Biochemist: The target is NADH dehydrogenase subunit E from Anaerostipes.

Target sequence: MNPRVDEILRFYERQGKPAGQEEILSALREIQEVLGCIPKAVQEEAALRLGVKPSFLAAFVKKYPGFKEVSEKYEVKVCTGPSCGAGKALEILRAVEAAGEEKERDQGISIKIVKGRCTRRCGKGPNLIINGVLHHHMTPEQAAGLIRRL

Starting minibinder: PSKPERIAILTREYEALRSELRRMMAEVAAAGSPPGREEYGMLQIEEKAAALRLPRKTLAVLNQ

Backbone model:
Amino acid sequence: MNPRVDEILRFYERQGKPAGQEEILSALREIQEVLGCIPKAVQEEAALRLGVKPSFLAAFVKKYPGFKEVSEKYEVKVCTGPSCGAGKALEILRAVEAAGEEKERDQGISIKIVKGRCTRRCGKGPNLIINGVLHHHMTPEQAAGLIRRL
Amino acid sequence: PSKPERIAILTREYEALRSELRRMMAEVAAAGSPPGREEYGMLQIEEKAAALRLPRKTLAVLNQ
């Protein structure tokens, strides 16, 4: 938990549960100033500490136009060419998808996955391209690790 | 003013701002359905909520 976010939630938590709507709005506003967005994991933690349902707090974030759940977006290209093998490419794709979902949920970083054939490096596959940087000989664990470190 | 007096003054100011925010939110809810339909009112609410930040942080520091 970011220490500044934790301080914000402690202040509003002390006001009693469930928090009033004006308190929820104020808390989320401050959290977004600290984090740049309000990721799903943070929404869930805030809901718990403020004594409201996560779905109610999620509706707040969607209701007010100044809030956002995502602050950064990355494009990740997964090589699905024949030299990578269909089964191995699929395992890597699933690992990247799962790690990307965690990344967005926990940090508000969105991962856009693009499938395609490796144009120049099929012999060094499976390949992964992140921000134009090519990564060779990927395993599902290595690919997921690269996503988590973004 | 003494520290307790400063806390009391700032608490009153914070609570007045919070009450005004609650009133603004109630007015937007009563005037419109669906709630997101009155985007201008929503932006005013968000600006008021942002204005509470400094009094909130000051109270948090003073009450440590």

Structural biologist: All structures and binding effects here are computed rather than measured, so they may be mistaken.

Biochemist: Does p.Arg22His in the binder do anything to binding at all?

Structural biologist: Yes, it is predicted to weaken it. Arg22, in the first helix, forms a salt bridge with the target's Glu22, which a shorter, mostly neutral histidine probably cannot replace. The mutant has no reliable placement on the target, and the starting design remains the incumbent.

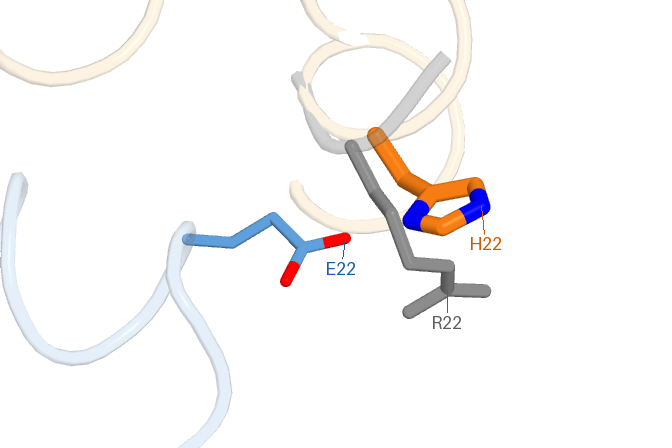
The p.Arg22His substitution beside target Glu22, with the old side chain gray, the new one orange and target residues blue, as in all close-ups. Throughout, dashed lines are the polar contacts of just the one model drawn; a bond that most other predictions lack is treated as absent in the text.

Biochemist: How is binding affected by p.Glu39Arg with p.Ile45Val?

Structural biologist: Positively, in the prediction, so this mutant becomes the incumbent. In the second helix, Arg39 reaches the target's Pro65, where glutamate made no lasting contact, and the smaller Val45 still rests against target Tyr64. Binder Glu46 loses its salt bridge to target Arg29. Neither substitution can be credited alone.

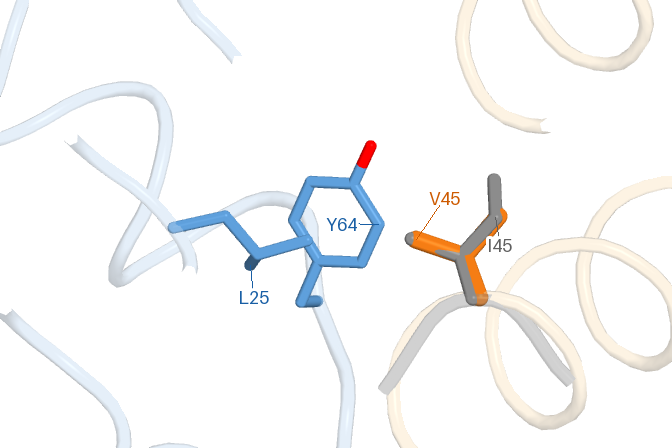
The p.Ile45Val substitution with target Leu25 and Tyr64.

Biochemist: Is p.Arg56His a gain or a loss?

Structural biologist: A large predicted loss. Arg56, in the second helix, pairs with the target's Glu7 and Glu30 while lying against Ile8, Phe11 and Tyr12. Histidine leaves the docking uncertain, presumably because this site needs both reach and positive charge.

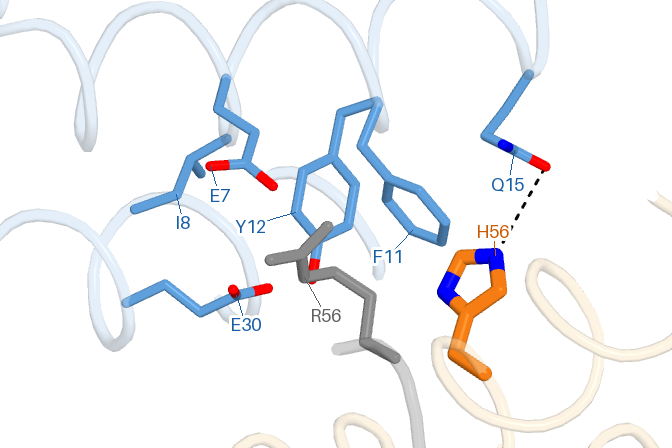
The p.Arg56His substitution with target Glu7, Ile8, Phe11, Tyr12, Gln15 and Glu30.

Biochemist: Might p.Arg39Leu with p.Glu46Ile bind more poorly?

Structural biologist: Yes, much poorer binding is expected, with no dependable model of the complex. Both original residues touch the target's Pro65, and Glu46 also meets its Tyr64 and hydrogen-bonds to its Gly66 backbone. Isoleucine's side chain cannot make that bond, though either substitution could be responsible.

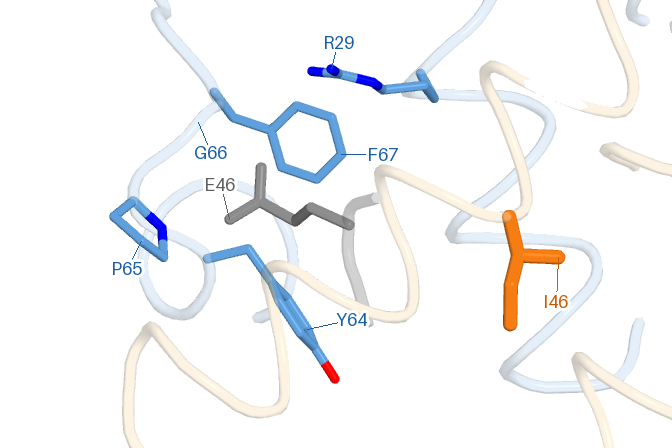
The p.Glu46Ile substitution, overlaid on the earlier pose, with target Arg29, Tyr64, Pro65, Gly66 and Phe67.

Biochemist: Would you expect p.Arg18Pro with p.Glu46Phe to loosen the hold?

Structural biologist: Yes, it loosens greatly in the model, and no convincing arrangement emerges. Proline removes Arg18's salt bridges to the target's Glu22 and Glu23 and may distort the first helix. Phenylalanine cannot supply Glu46's hydrogen bond. Their effects are inseparable here.

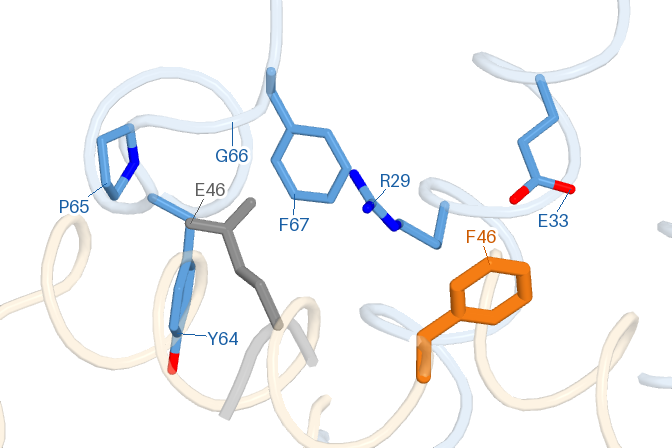
The p.Glu46Phe substitution, overlaid on the earlier pose, with target Arg29, Glu33, Tyr64, Pro65, Gly66 and Phe67.

Biochemist: Does p.Leu43Phe with p.Leu59Tyr raise, lower or preserve binding?

Structural biologist: It sharply lowers predicted binding. Both leucines lie in the second helix, Leu43 against the target's Pro65 and Leu59 just grazing its Phe11. One or both rings may be too bulky, but the mutant's position is too uncertain to tell.

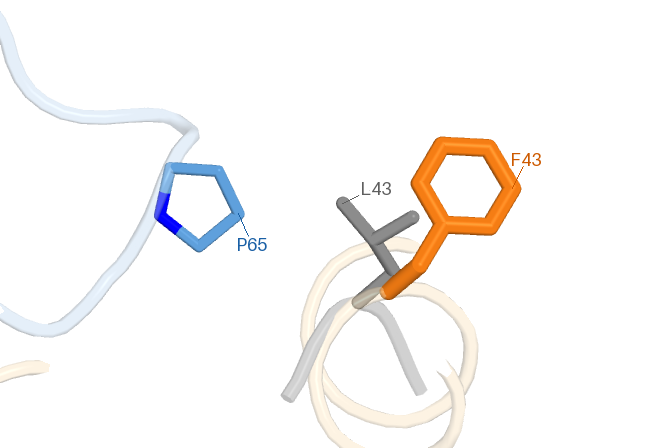
The p.Leu43Phe substitution, overlaid on the earlier pose, with target Pro65.

Biochemist: Does p.Ser19Glu do anything to binding?

Structural biologist: Not really, it is predicted to be neutral. Neither residue at this first-helix position engages the target consistently, so the incumbent stays.

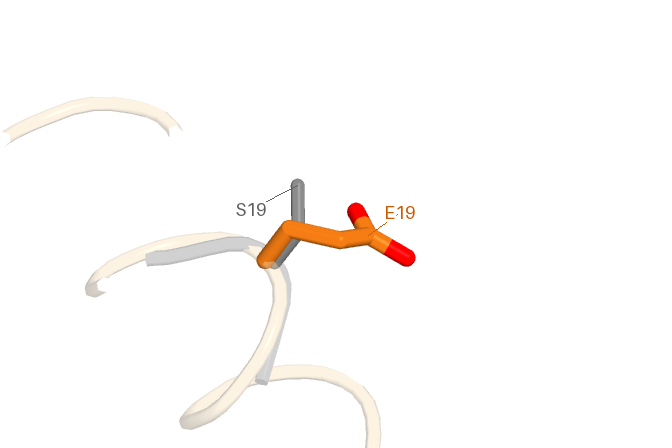
The p.Ser19Glu substitution, with no target residue close enough to draw.

Biochemist: How is binding affected by p.Arg22His, this time on the current incumbent?

Structural biologist: Very negatively, the model says. The salt bridge to target Glu22 is again given up and the docking becomes unreliable. The same direction in both backgrounds suggests that this charge pair helps seat the first helix.

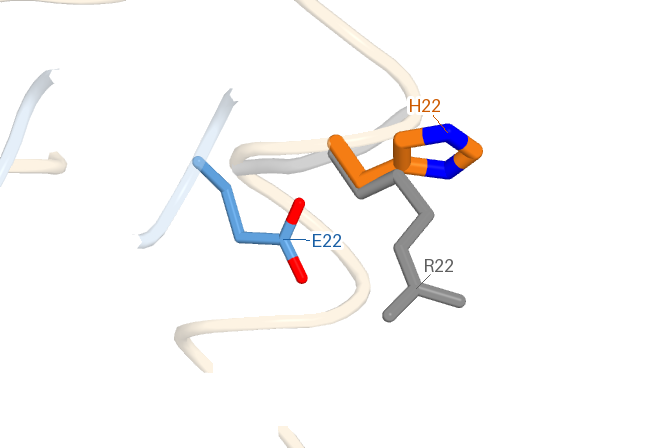
The p.Arg22His substitution, overlaid on the earlier pose, with target Glu22.

Biochemist: Is p.Pro55Lys a gain or a loss?

Structural biologist: A predicted gain, and it becomes the incumbent. Neither residue keeps contact with the target, but replacing proline may steady the second helix beside Arg56. Binder Glu46 recovers its salt bridge to target Arg29, binder Tyr14 hydrogen-bonds to target Glu23, and binder Met25 moves from target Phe60 to Tyr64. Meanwhile, the binder's Met42 and Val45 let go of target Lys63 and Tyr64, respectively.

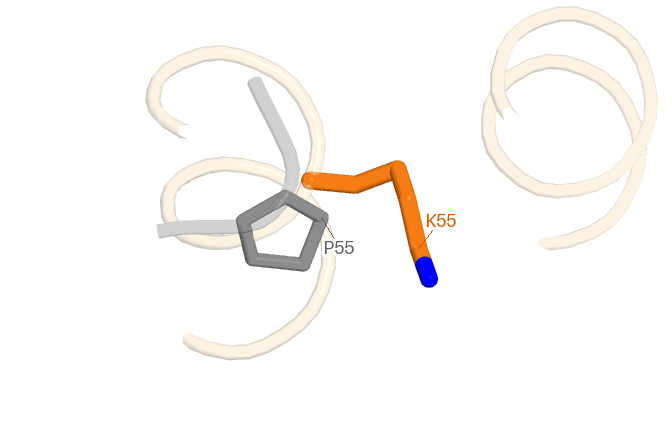
The p.Pro55Lys substitution, with no target residue close enough to draw.

Biochemist: Might p.Glu46Arg with p.Arg56Trp bind more poorly?

Structural biologist: Yes, far poorer binding is expected, without a trustworthy pose. Arg46 would bring like charge to the target's Arg29, while tryptophan cannot keep Arg56's salt bridges to target Glu7 and Glu30. Either could explain it.

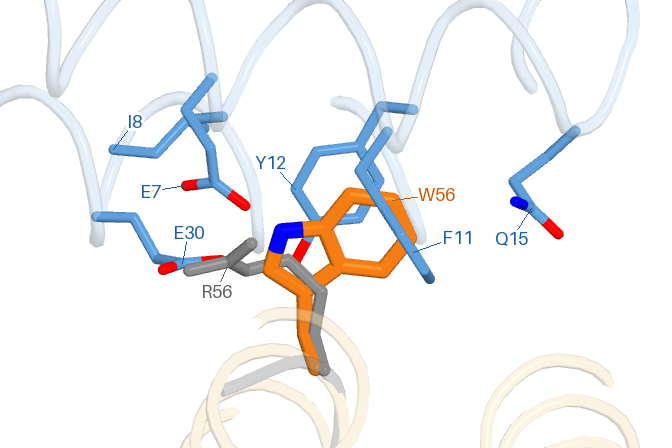
The p.Arg56Trp substitution, overlaid on the earlier pose, with target Glu7, Ile8, Phe11, Tyr12, Gln15 and Glu30.

Biochemist: Would p.Met25Thr loosen the hold?

Structural biologist: Yes, the predicted hold is much looser. Met25 extends from the first helix to the target's Gln21, Glu22, Leu25 and Tyr64. Short, polar threonine probably cannot fill that space, and the mutant finds no clear resting place.

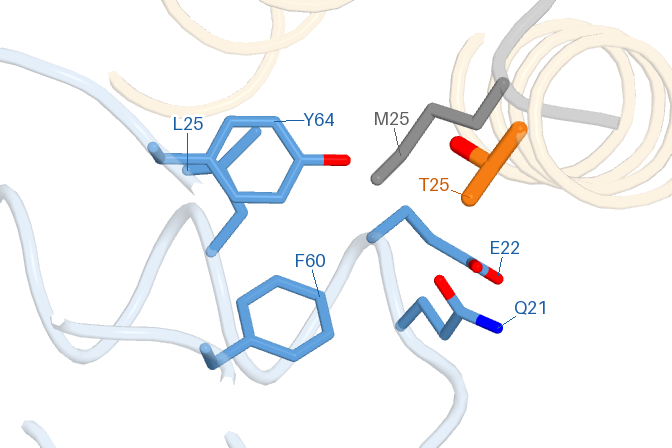
The p.Met25Thr substitution with target Gln21, Glu22, Leu25, Phe60 and Tyr64.

Biochemist: Does p.Glu20Arg raise, lower or preserve binding?

Structural biologist: It raises predicted binding and is carried into the incumbent. Neither residue at this first-helix position holds onto the target, yet the binder shifts. Its Val45 gains target Gln21 and Leu25, and its Met42 regains target Lys63. Its Tyr14 leaves target Phe11 and Glu23, and its Arg18 loses a hydrogen bond to target Gln15. Added positive charge may suit this acidic surface, but no direct contact explains the gain.

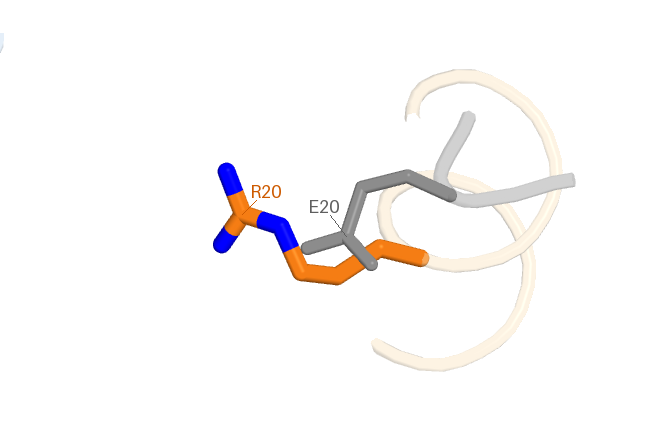
The p.Glu20Arg substitution, with the old binder overlaid on the new pose and no target residue close enough to draw.

Biochemist: Does p.Glu46Lys with p.Lys57Ser do anything to binding?

Structural biologist: Yes, it greatly weakens modelled binding. Lys46 keeps the packing against target Leu25 and Tyr64 but forfeits the salt bridge to Arg29. Ser57, in the second helix, loses lysine's contact with target Glu30 and its salt bridge to Glu33. Binder Arg6 picks up Glu33, apparently without compensating, and binder Lys55 loses a contact it now has with target Phe11. Both broken charge pairs may contribute.

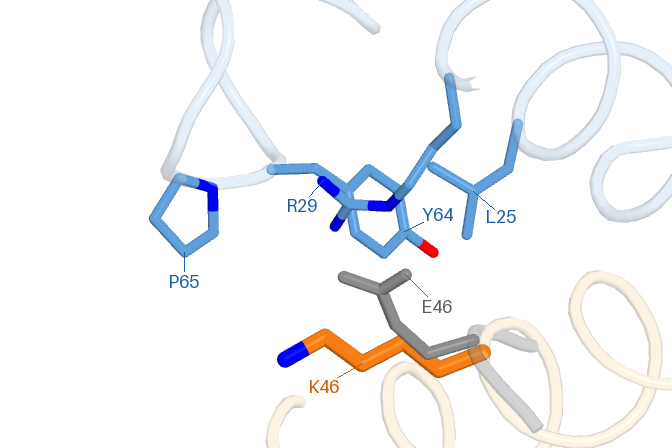
The p.Glu46Lys substitution with target Leu25, Arg29, Tyr64 and Pro65.

Biochemist: How is binding affected by p.Glu46Asp with p.Arg53Tyr?

Structural biologist: Negatively, by prediction. Asp46 keeps the salt bridge to target Arg29 but no longer reaches Tyr64. Tyr53, in the second helix, removes a like charge near Arg29 and hydrogen-bonds to target Glu33. However, the backbone hydrogen bonds from binder positions 49 and 53 to target Ser26 disappear. Poorer seating may outweigh the new contacts, though I cannot assign that to either substitution.

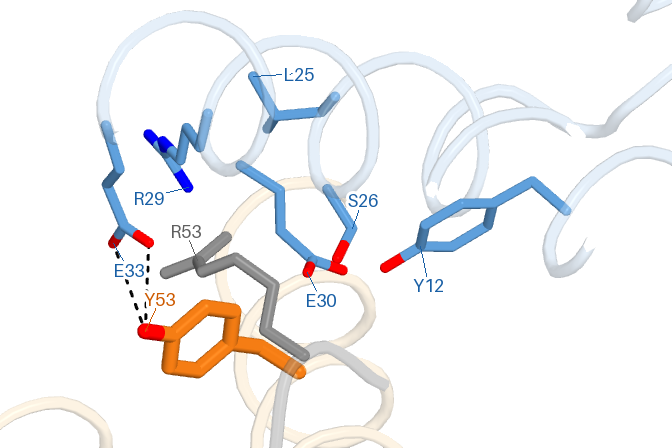
The p.Arg53Tyr substitution with target Tyr12, Leu25, Ser26, Arg29, Glu30 and Glu33.

Biochemist: Is p.Val45Met a gain or a loss?

Structural biologist: Seemingly neither; the prediction is a wash. Methionine keeps valine's contacts with target Gln21, Leu25 and Tyr64 and adds Glu22, which binder Ala49 loses. The site appears to accept either hydrophobic side chain, and valine stays.

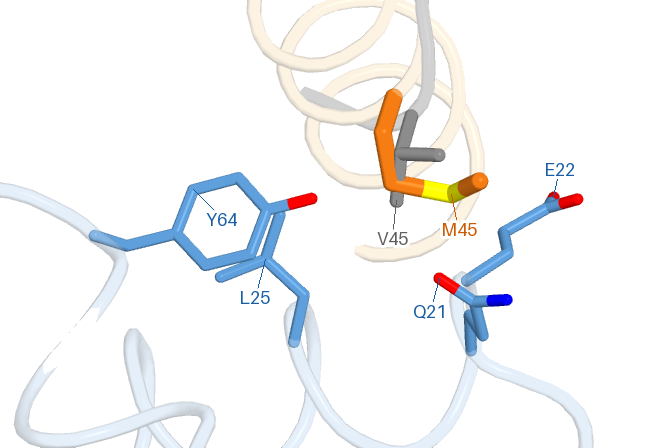
The p.Val45Met substitution with target Gln21, Glu22, Leu25 and Tyr64.

Biochemist: Might p.Lys55Asn bind more poorly?

Structural biologist: No, similar binding is expected. Asparagine only brushes the target's Phe11, where lysine rests, but binder Leu59 takes up that contact. This suggests that the earlier gain owes more to removing proline than to adding charge. Lysine stays.

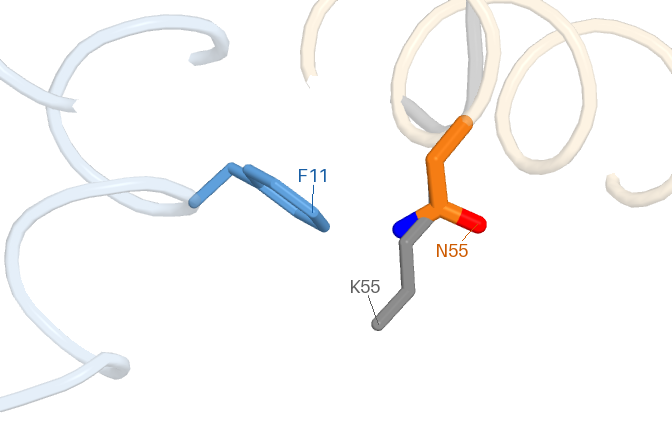
The p.Lys55Asn substitution with target Phe11.

Biochemist: Would p.Pro35Glu loosen the hold?

Structural biologist: No, the modelled hold is about the same. Neither residue makes a lasting target contact from this early position in the second helix, and the incumbent is kept.

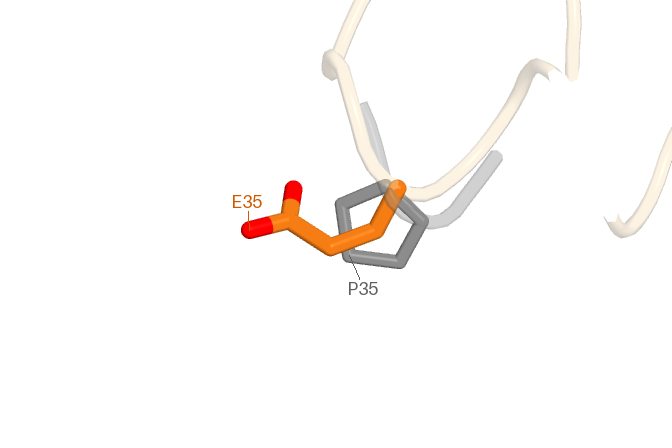
The p.Pro35Glu substitution, with no target residue close enough to draw.

Biochemist: Which design is best overall?

Structural biologist: The one carrying p.Glu20Arg, p.Glu39Arg, p.Ile45Val and p.Pro55Lys. It is predicted to bind far better than the start, with a confidently modelled interface along its second helix.

Final sequence: PSKPERIAILTREYEALRSRLRRMMAEVAAAGSPPGRERYGMLQVEEKAAALRLKRKTLAVLNQ

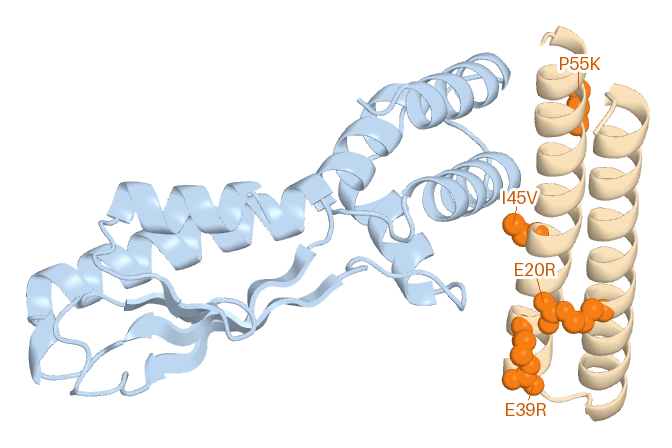
The final complex, with the target pale blue, the binder pale orange and side chains that differ from the start as orange spheres.

Biochemist: What does this target want from a binder?

Structural biologist: The predictions favor a helix with long, positive side chains facing the target's acidic residues. Binder Arg56 pairs with Glu7 and Glu30 while covering Ile8, Phe11 and Tyr12, and binder Lys57 pairs with Glu33. The target's Arg29 appears to suit a glutamate at binder position 46, although that residue is never changed alone.

Hydrophobic side chains at binder positions 42 and 45 cover the target's Tyr64 and Leu25 region. The binder's Ala49 and Arg53 sit close against target Ser26, and its Lys48 and Leu52 meet target Glu22.

The predictions argue against histidine at binder positions 22 or 56, threonine at 25, and proline at 55, with the results for 22 and 25 coming before the binder shifts. They also caution against nonpolar or positive residues at 46, on evidence from paired substitutions only. Positions away from the target still deserve attention: the substitutions at 19 and 35 change little, but arginine at 20 improves predicted binding.